# Designing a nanobody against a Myroides TlpA family protein disulfide reductase

Target, the TlpA family reductase: MGDKLPEFKGFTPEDKELTLSSFLEGKKLVLVDVWASWCGPCRQENPNVVKTYEDYHKLGFDIIGYSLDKDKVAWVKAIAADKLTWAQVSNLQFWKDPIVADYGIQGIPANYLIDGNGVIVAMDLRGNELGEKIKELLVK

Starting nanobody binder, numbered sequentially along the chain: QVQLVESGGGLVQAGGSLRLSCAASGFTDDDYYAAWYRQAPGKEREWVAAINGPGGATKYADSVKGRFTISRDNAKNTVYLQMNSLKPEDTAVYYCYVYQDGGYWGQGTQVTVSA

Predicted complex (target, then binder):
Amino acid sequence: MGDKLPEFKGFTPEDKELTLSSFLEGKKLVLVDVWASWCGPCRQENPNVVKTYEDYHKLGFDIIGYSLDKDKVAWVKAIAADKLTWAQVSNLQFWKDPIVADYGIQGIPANYLIDGNGVIVAMDLRGNELGEKIKELLVK
Amino acid sequence: QVQLVESGGGLVQAGGSLRLSCAASGFTDDDYYAAWYRQAPGKEREWVAAINGPGGATKYADSVKGRFTISRDNAKNTVYLQMNSLKPEDTAVYYCYVYQDGGYWGQGTQVTVSA
């Protein structure tokens, strides 16, 4: 909390490179959402994340999804099935993905709410807490 | 080849306890995702609990939080679901799911909770 989130690099479903720093250009508030198609609790939370995006995107909230998938086909199918319309990256490395060690991730879902400078303002928000925190930061 | 064998289901009165086991074989290391799902008659299969990542972090659906505990014994390649304070609405077929190089399901074990 208060620390700058470490940089990452990943690839979109279209095999385009994307870094956290490049994604953050021009952004007010960003959720970094670490998930996977095979992760039951991630999939259960995804509808709430979609609703939150719909509610707050116009107010300056954005999301970048970082997947620990190993199989690209399963990853892309899950994006479509769950309506995850925001930027999505993966290195397709499962638990060997560098983000796991770099962020000290012990399990997923894991998320980090950061400002436009990459400073962590909240972590691991779920359910109603996610929308409530974003509303607090963007509306008042 | 990965194989999952569930056991521990049965009939129990409300307020009782059961422990489900999922013996897994054919895995190559301990960094796997394991979960329990359940399916009640006429309903879609729903996620119940998961244990994942190098730290063995646990997650629970709201409906079972505080009552169910997922754990694993890596020496035995076995995943457990301890179910306490059971309610009739917990009645379902419970499925073990494991993901590592692909997703694998067990055949299911029936849990029936009588009033």

All structures and binding effects here are computational predictions, not experimental measurements.

## Y99F

What happens when Y99, in the binder's CDR3, loses its hydroxyl?

Result: The candidate is predicted to bind worse. Y99 rests against target W38 and F94, whereas the F99 candidate cannot be placed reliably. Since the ring remains, the hydroxyl probably matters. The starting sequence stays as the working design.

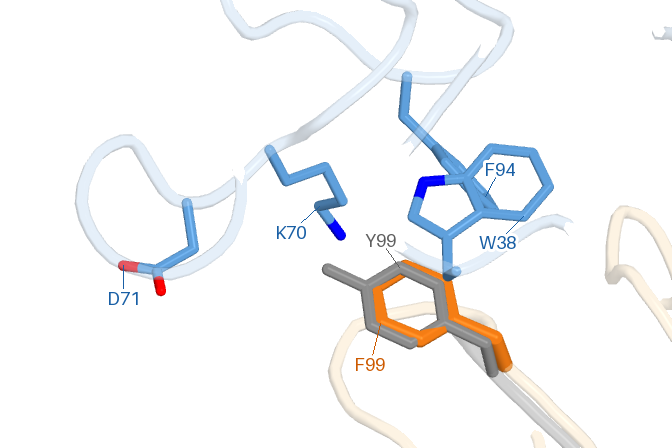
Y99F is shown with the old side chain in gray, the new one in orange, and target W38, K70, D71 and F94 in blue. Throughout, dashed lines are the polar contacts of just the one model drawn; the description keeps to bonds found in a majority of the models.

## N52E

How does glutamate fare in place of the binder's N52, in CDR2?

Result: N52E is expected to hurt and is dropped. N52 touches target W95 and G107 and hydrogen-bonds to the I108 backbone. No dependable pose emerges with glutamate, whose charge and lack of a hydrogen-bond donor may suit this site poorly.

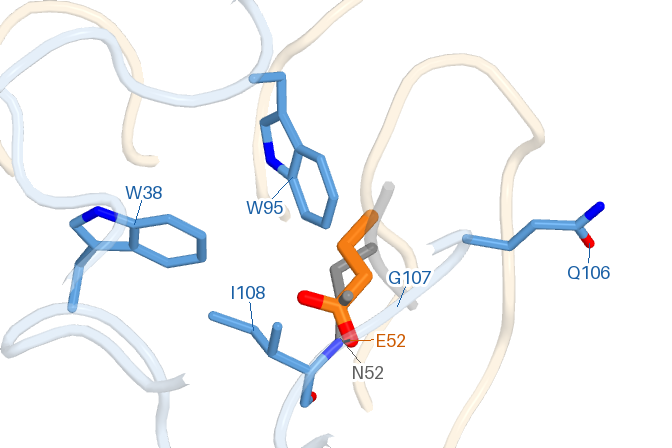
N52E appears with target W38, W95, Q106, G107 and I108.

## Y97G

What follows from removing the binder's Y97 side chain in CDR3?

Result: This candidate is predicted to bind far worse, so Y97 stays. The tyrosine only grazes target W38, and the candidate's placement is uncertain, so contacts do not explain the loss. The ring may support the shape of CDR3.

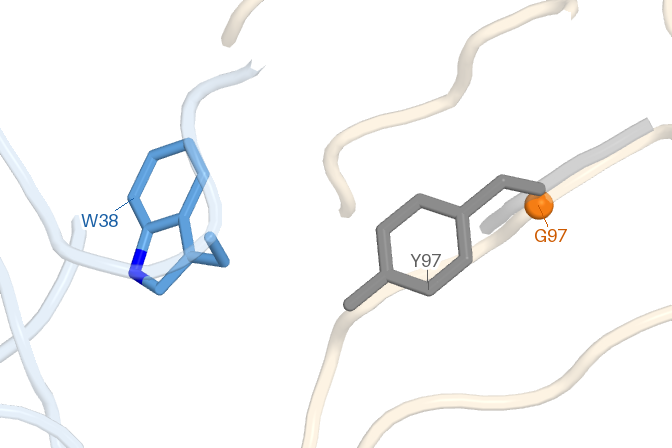
Y97G is shown beside target W38.

## D31E

Does lengthening the binder's D31, in CDR1, make a difference?

Result: Predicted binding is about the same, and D31 stays. Packing against target W95 gives way to a salt bridge with target K96, while binder Q100 loses its backbone hydrogen bond to target K70. These changes plausibly cancel.

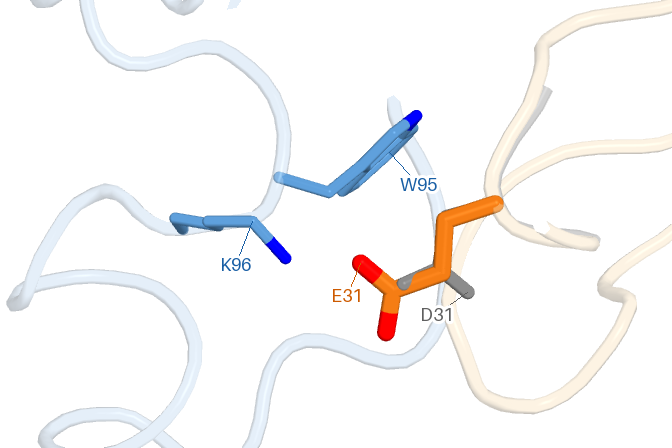
D31E is drawn with target W95 and K96.

## Y33F and Y99R

What if the binder takes phenylalanine at CDR1 position 33 and arginine at 99?

Result: The pair is expected to hurt greatly, and neither is kept. Y33 lies against target W38, C39 and P41 and hydrogen-bonds to the G40 backbone, while binder Y99 meets target W38 and F94. The candidate has no trustworthy pose, and the blame cannot be divided between its replacements.

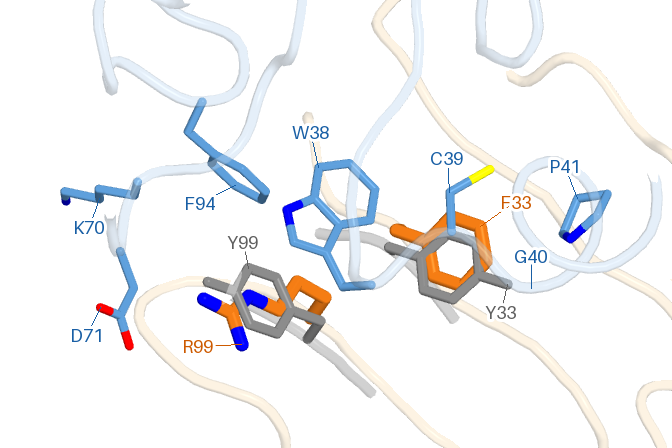
Y33F and Y99R appear with target W38, C39, G40, P41, K70, D71 and F94.

## Y33R

How does arginine alone do at binder position 33?

Result: The candidate is predicted to bind far worse and is discarded. Its contacts cannot be assigned with confidence. A flexible, charged chain is probably a poor substitute for a ring beside target W38, C39 and P41.

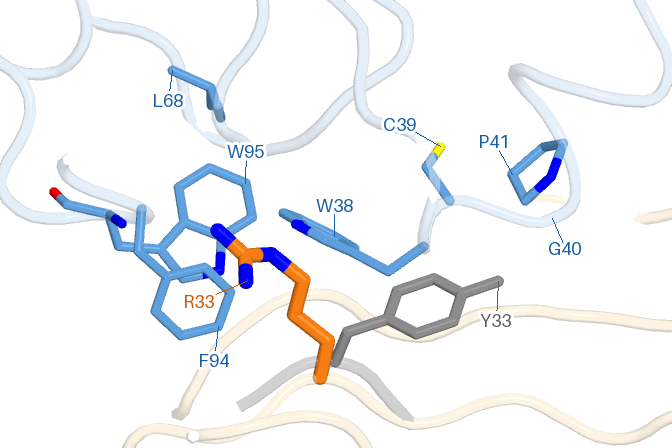
Y33R is laid onto the earlier design's pose, near target W38, C39, G40, P41, F94 and W95.

## G55R and Y99L

What comes of pairing arginine at the binder's CDR2 position 55 with leucine at 99?

Result: Together they are expected to hurt badly, and both are dropped. G55 only brushes target Q106, and the candidate finds no convincing pose. Leucine removes the ring that meets target W38 and F94, while arginine adds bulk and charge. Either could be responsible.

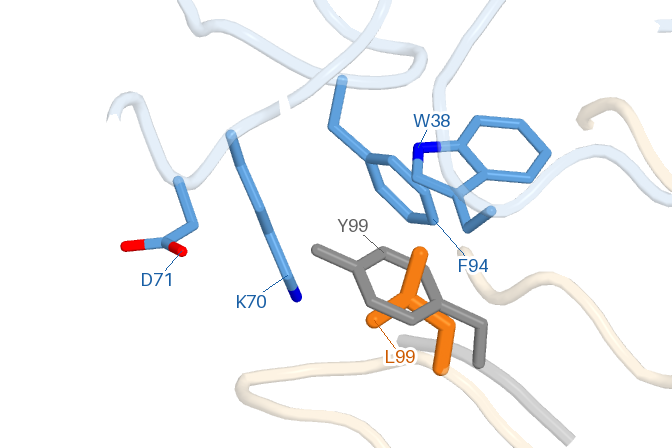
Y99L is shown with target W38, K70, D71 and F94.

## Y33D

What does a short, acidic side chain do at binder position 33?

Result: Y33D is predicted to bind far worse, leaving the working design unchanged. The pose is unresolved, but aspartate presumably cannot reproduce the tyrosine's packing around target W38. With both charges disfavored, loss of the ring is a plausible common cause.

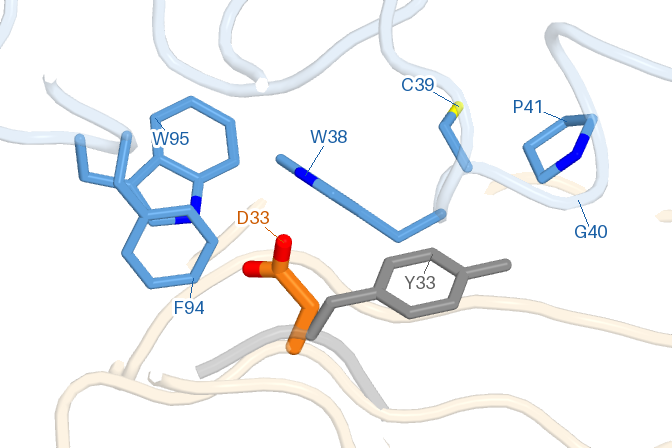
Y33D is overlaid on the earlier design's pose, with target W38, C39, G40, P41, F94 and W95.

## N52Q

What happens when the binder's amide at position 52 grows by one carbon?

Result: This candidate is predicted to bind better and becomes the working design. Q52 retains the contacts with target W95 and G107 and the hydrogen bond to the I108 backbone. Binder D31 gains contact with target F94, while binder Y33 and A50 lose theirs with target P41. The contrast with similarly sized glutamate suggests that a neutral amide matters, though the contacts do not clearly explain the advantage over asparagine.

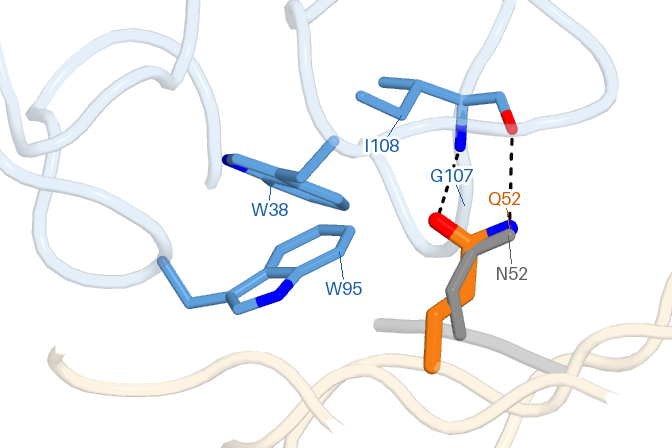
N52Q appears with target W38, W95, G107 and I108.

## G55V and G102R

How does the binder respond to valine at CDR2 position 55 and arginine at CDR3 position 102?

Result: The pair is expected to help, and both join Q52 in the working design. Neither glycine holds a steady target contact beforehand. V55 now leans on target Q106, while R102 finds no lasting partner. Binder D31 loses its contact with target F94, and binder D101 its salt bridge with target K70. Valine's added packing could explain the gain, but neither replacement is tested alone.

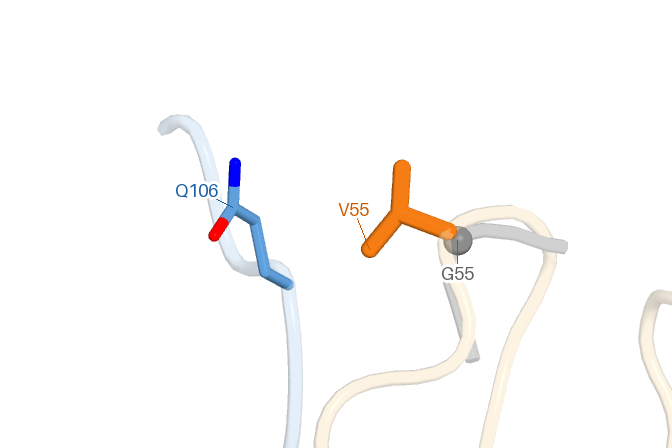
G55V is shown beside target Q106.

## A57Y and Y99D

What if the binder gains a ring at CDR2 position 57 and trades the one at 99 for aspartate?

Result: The candidate is predicted to bind far worse and is set aside. Y57 keeps alanine's contact with target Q106 and adds G107, but binder D99 retains only target W38, losing F94. Binder K59 exchanges a hydrogen bond to the target P109 backbone for packing. This pair alone cannot show which replacement is responsible.

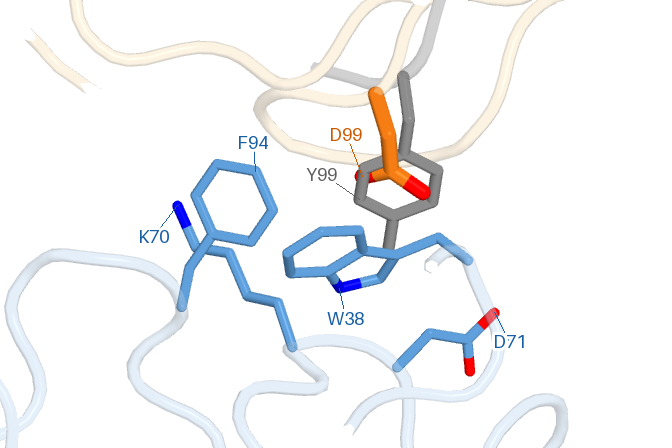
Y99D is drawn with target W38, K70, D71 and F94.

## Y97W

How does a larger ring fare at binder position 97?

Result: Y97W is expected to hurt, so tyrosine remains. Tryptophan turns a glancing touch on target W38 into fuller packing, but binder K59 loses its hydrogen bond to the target P109 backbone. The extra bulk may shift the binder, costing more than it gains.

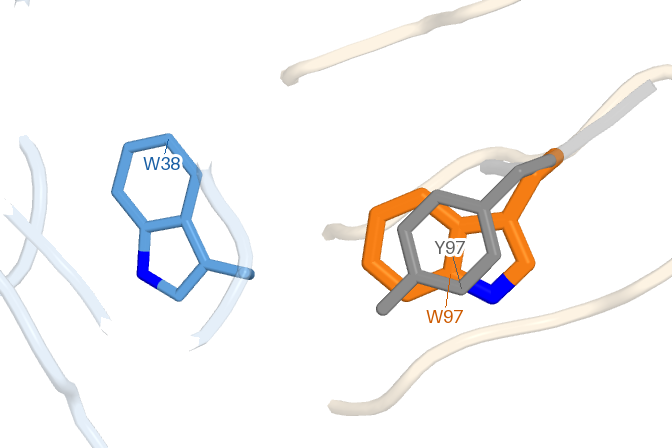
Y97W appears next to target W38.

## Y99S

Can serine, with a hydroxyl but no ring, stand in for the binder's Y99?

Result: Y99S is predicted to bind far worse and is rejected. S99 touches target W38 but not F94. Hydrogen bonds from binder K59 to target P109 and from binder Q100 to target K70 also disappear. New contacts, including a salt bridge between binder D29 and target K96, apparently cannot compensate.

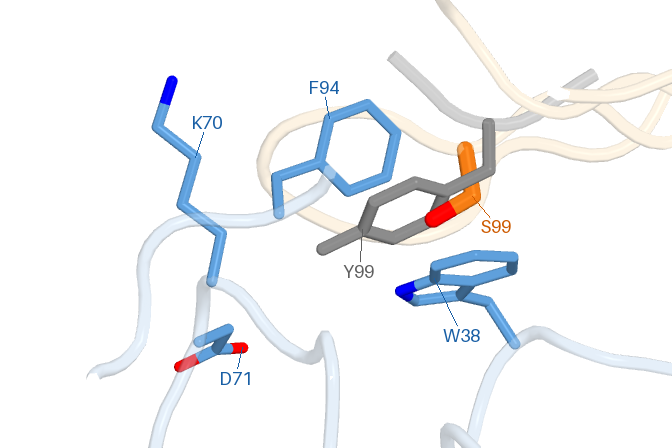
Y99S is shown with target W38, K70, D71 and F94.

## Y99D

What does aspartate at binder position 99 do without A57Y?

Result: It is expected to hurt greatly, and Y99 stays. D99 keeps target W38 and forms a salt bridge with K70, but loses F94. Binder K59 again loses its hydrogen bond to target P109. A charge pair seems a poor exchange for aromatic packing here, and Y99D could account for the loss seen with A57Y.

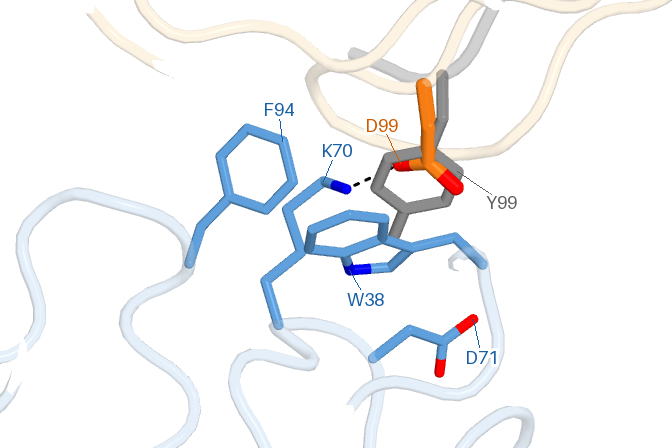
Y99D appears with target W38, K70, D71 and F94.

## Y33H

What happens with histidine at binder position 33?

Result: The candidate is predicted to bind better, and H33 enters the working design. Just before this replacement, Y33 contacts target W38, C39 and P41 and hydrogen-bonds to the G40 backbone. H33 instead sits against target W38 and F94 and bonds to the W38 backbone.

Binder Y97 now presses on target W38, and binder Y99 gains hydrogen bonds to the backbones of target K70 and D71. Binder D31, W47 and A57 lose contact with target W95, Q44 and Q106, respectively. A smaller polar ring may preserve aromatic packing while letting CDR3 settle more snugly.

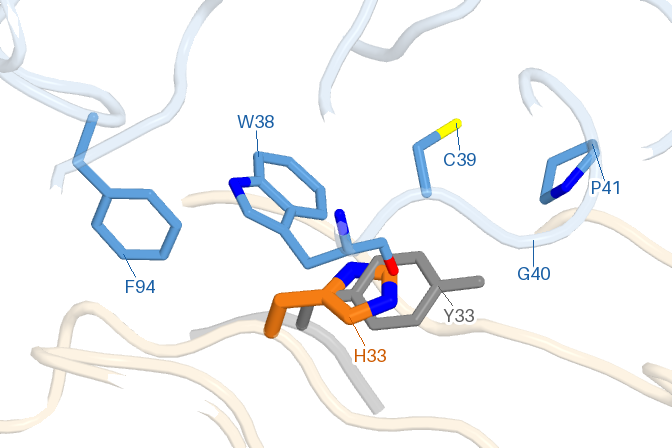
Y33H is drawn with target W38, C39, G40, P41 and F94.

## Y33H, N52Q, G55V and G102R together

The best design overall carries these four replacements. It is predicted to bind far better than the start, and its interface is modelled with confidence.

Final sequence: QVQLVESGGGLVQAGGSLRLSCAASGFTDDDYHAAWYRQAPGKEREWVAAIQGPVGATKYADSVKGRFTISRDNAKNTVYLQMNSLKPEDTAVYYCYVYQDRGYWGQGTQVTVSA

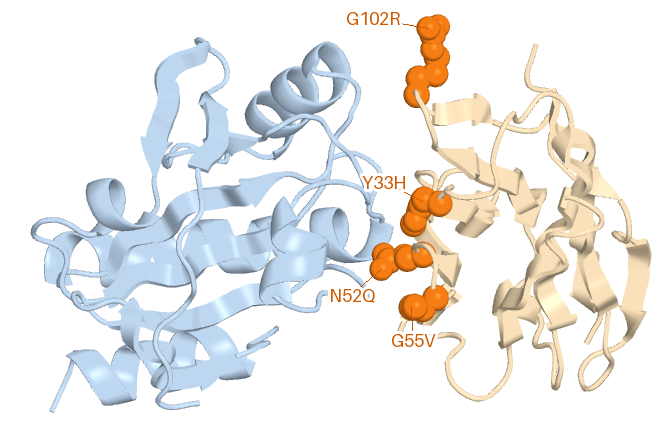
The whole final complex shows the target in pale blue, the binder in pale orange, and the side chains changed by Y33H, N52Q, G55V and G102R as orange spheres.

## What this target wants from a binder

The predictions favor rings that can also hydrogen-bond around target W38 and F94. Histidine does best at binder position 33. Tyrosine does best at 99, where bonds to the target backbone may explain its edge over phenylalanine. Nearby, binder position 97 prefers tyrosine to glycine or tryptophan.

In CDR2, they favor a neutral amide at 52, preferably glutamine, against target W95 and the I108 backbone. Binder V55, against target Q106, is favored in combination with R102. Among supporting contacts, binder W47 and K59 meet target P41, binder P54 meets target W95, and binder D31 pairs with target K96.

The predictions argue against charged side chains at binder position 33, glutamate at 52, and giving up Y99, even for a new salt bridge.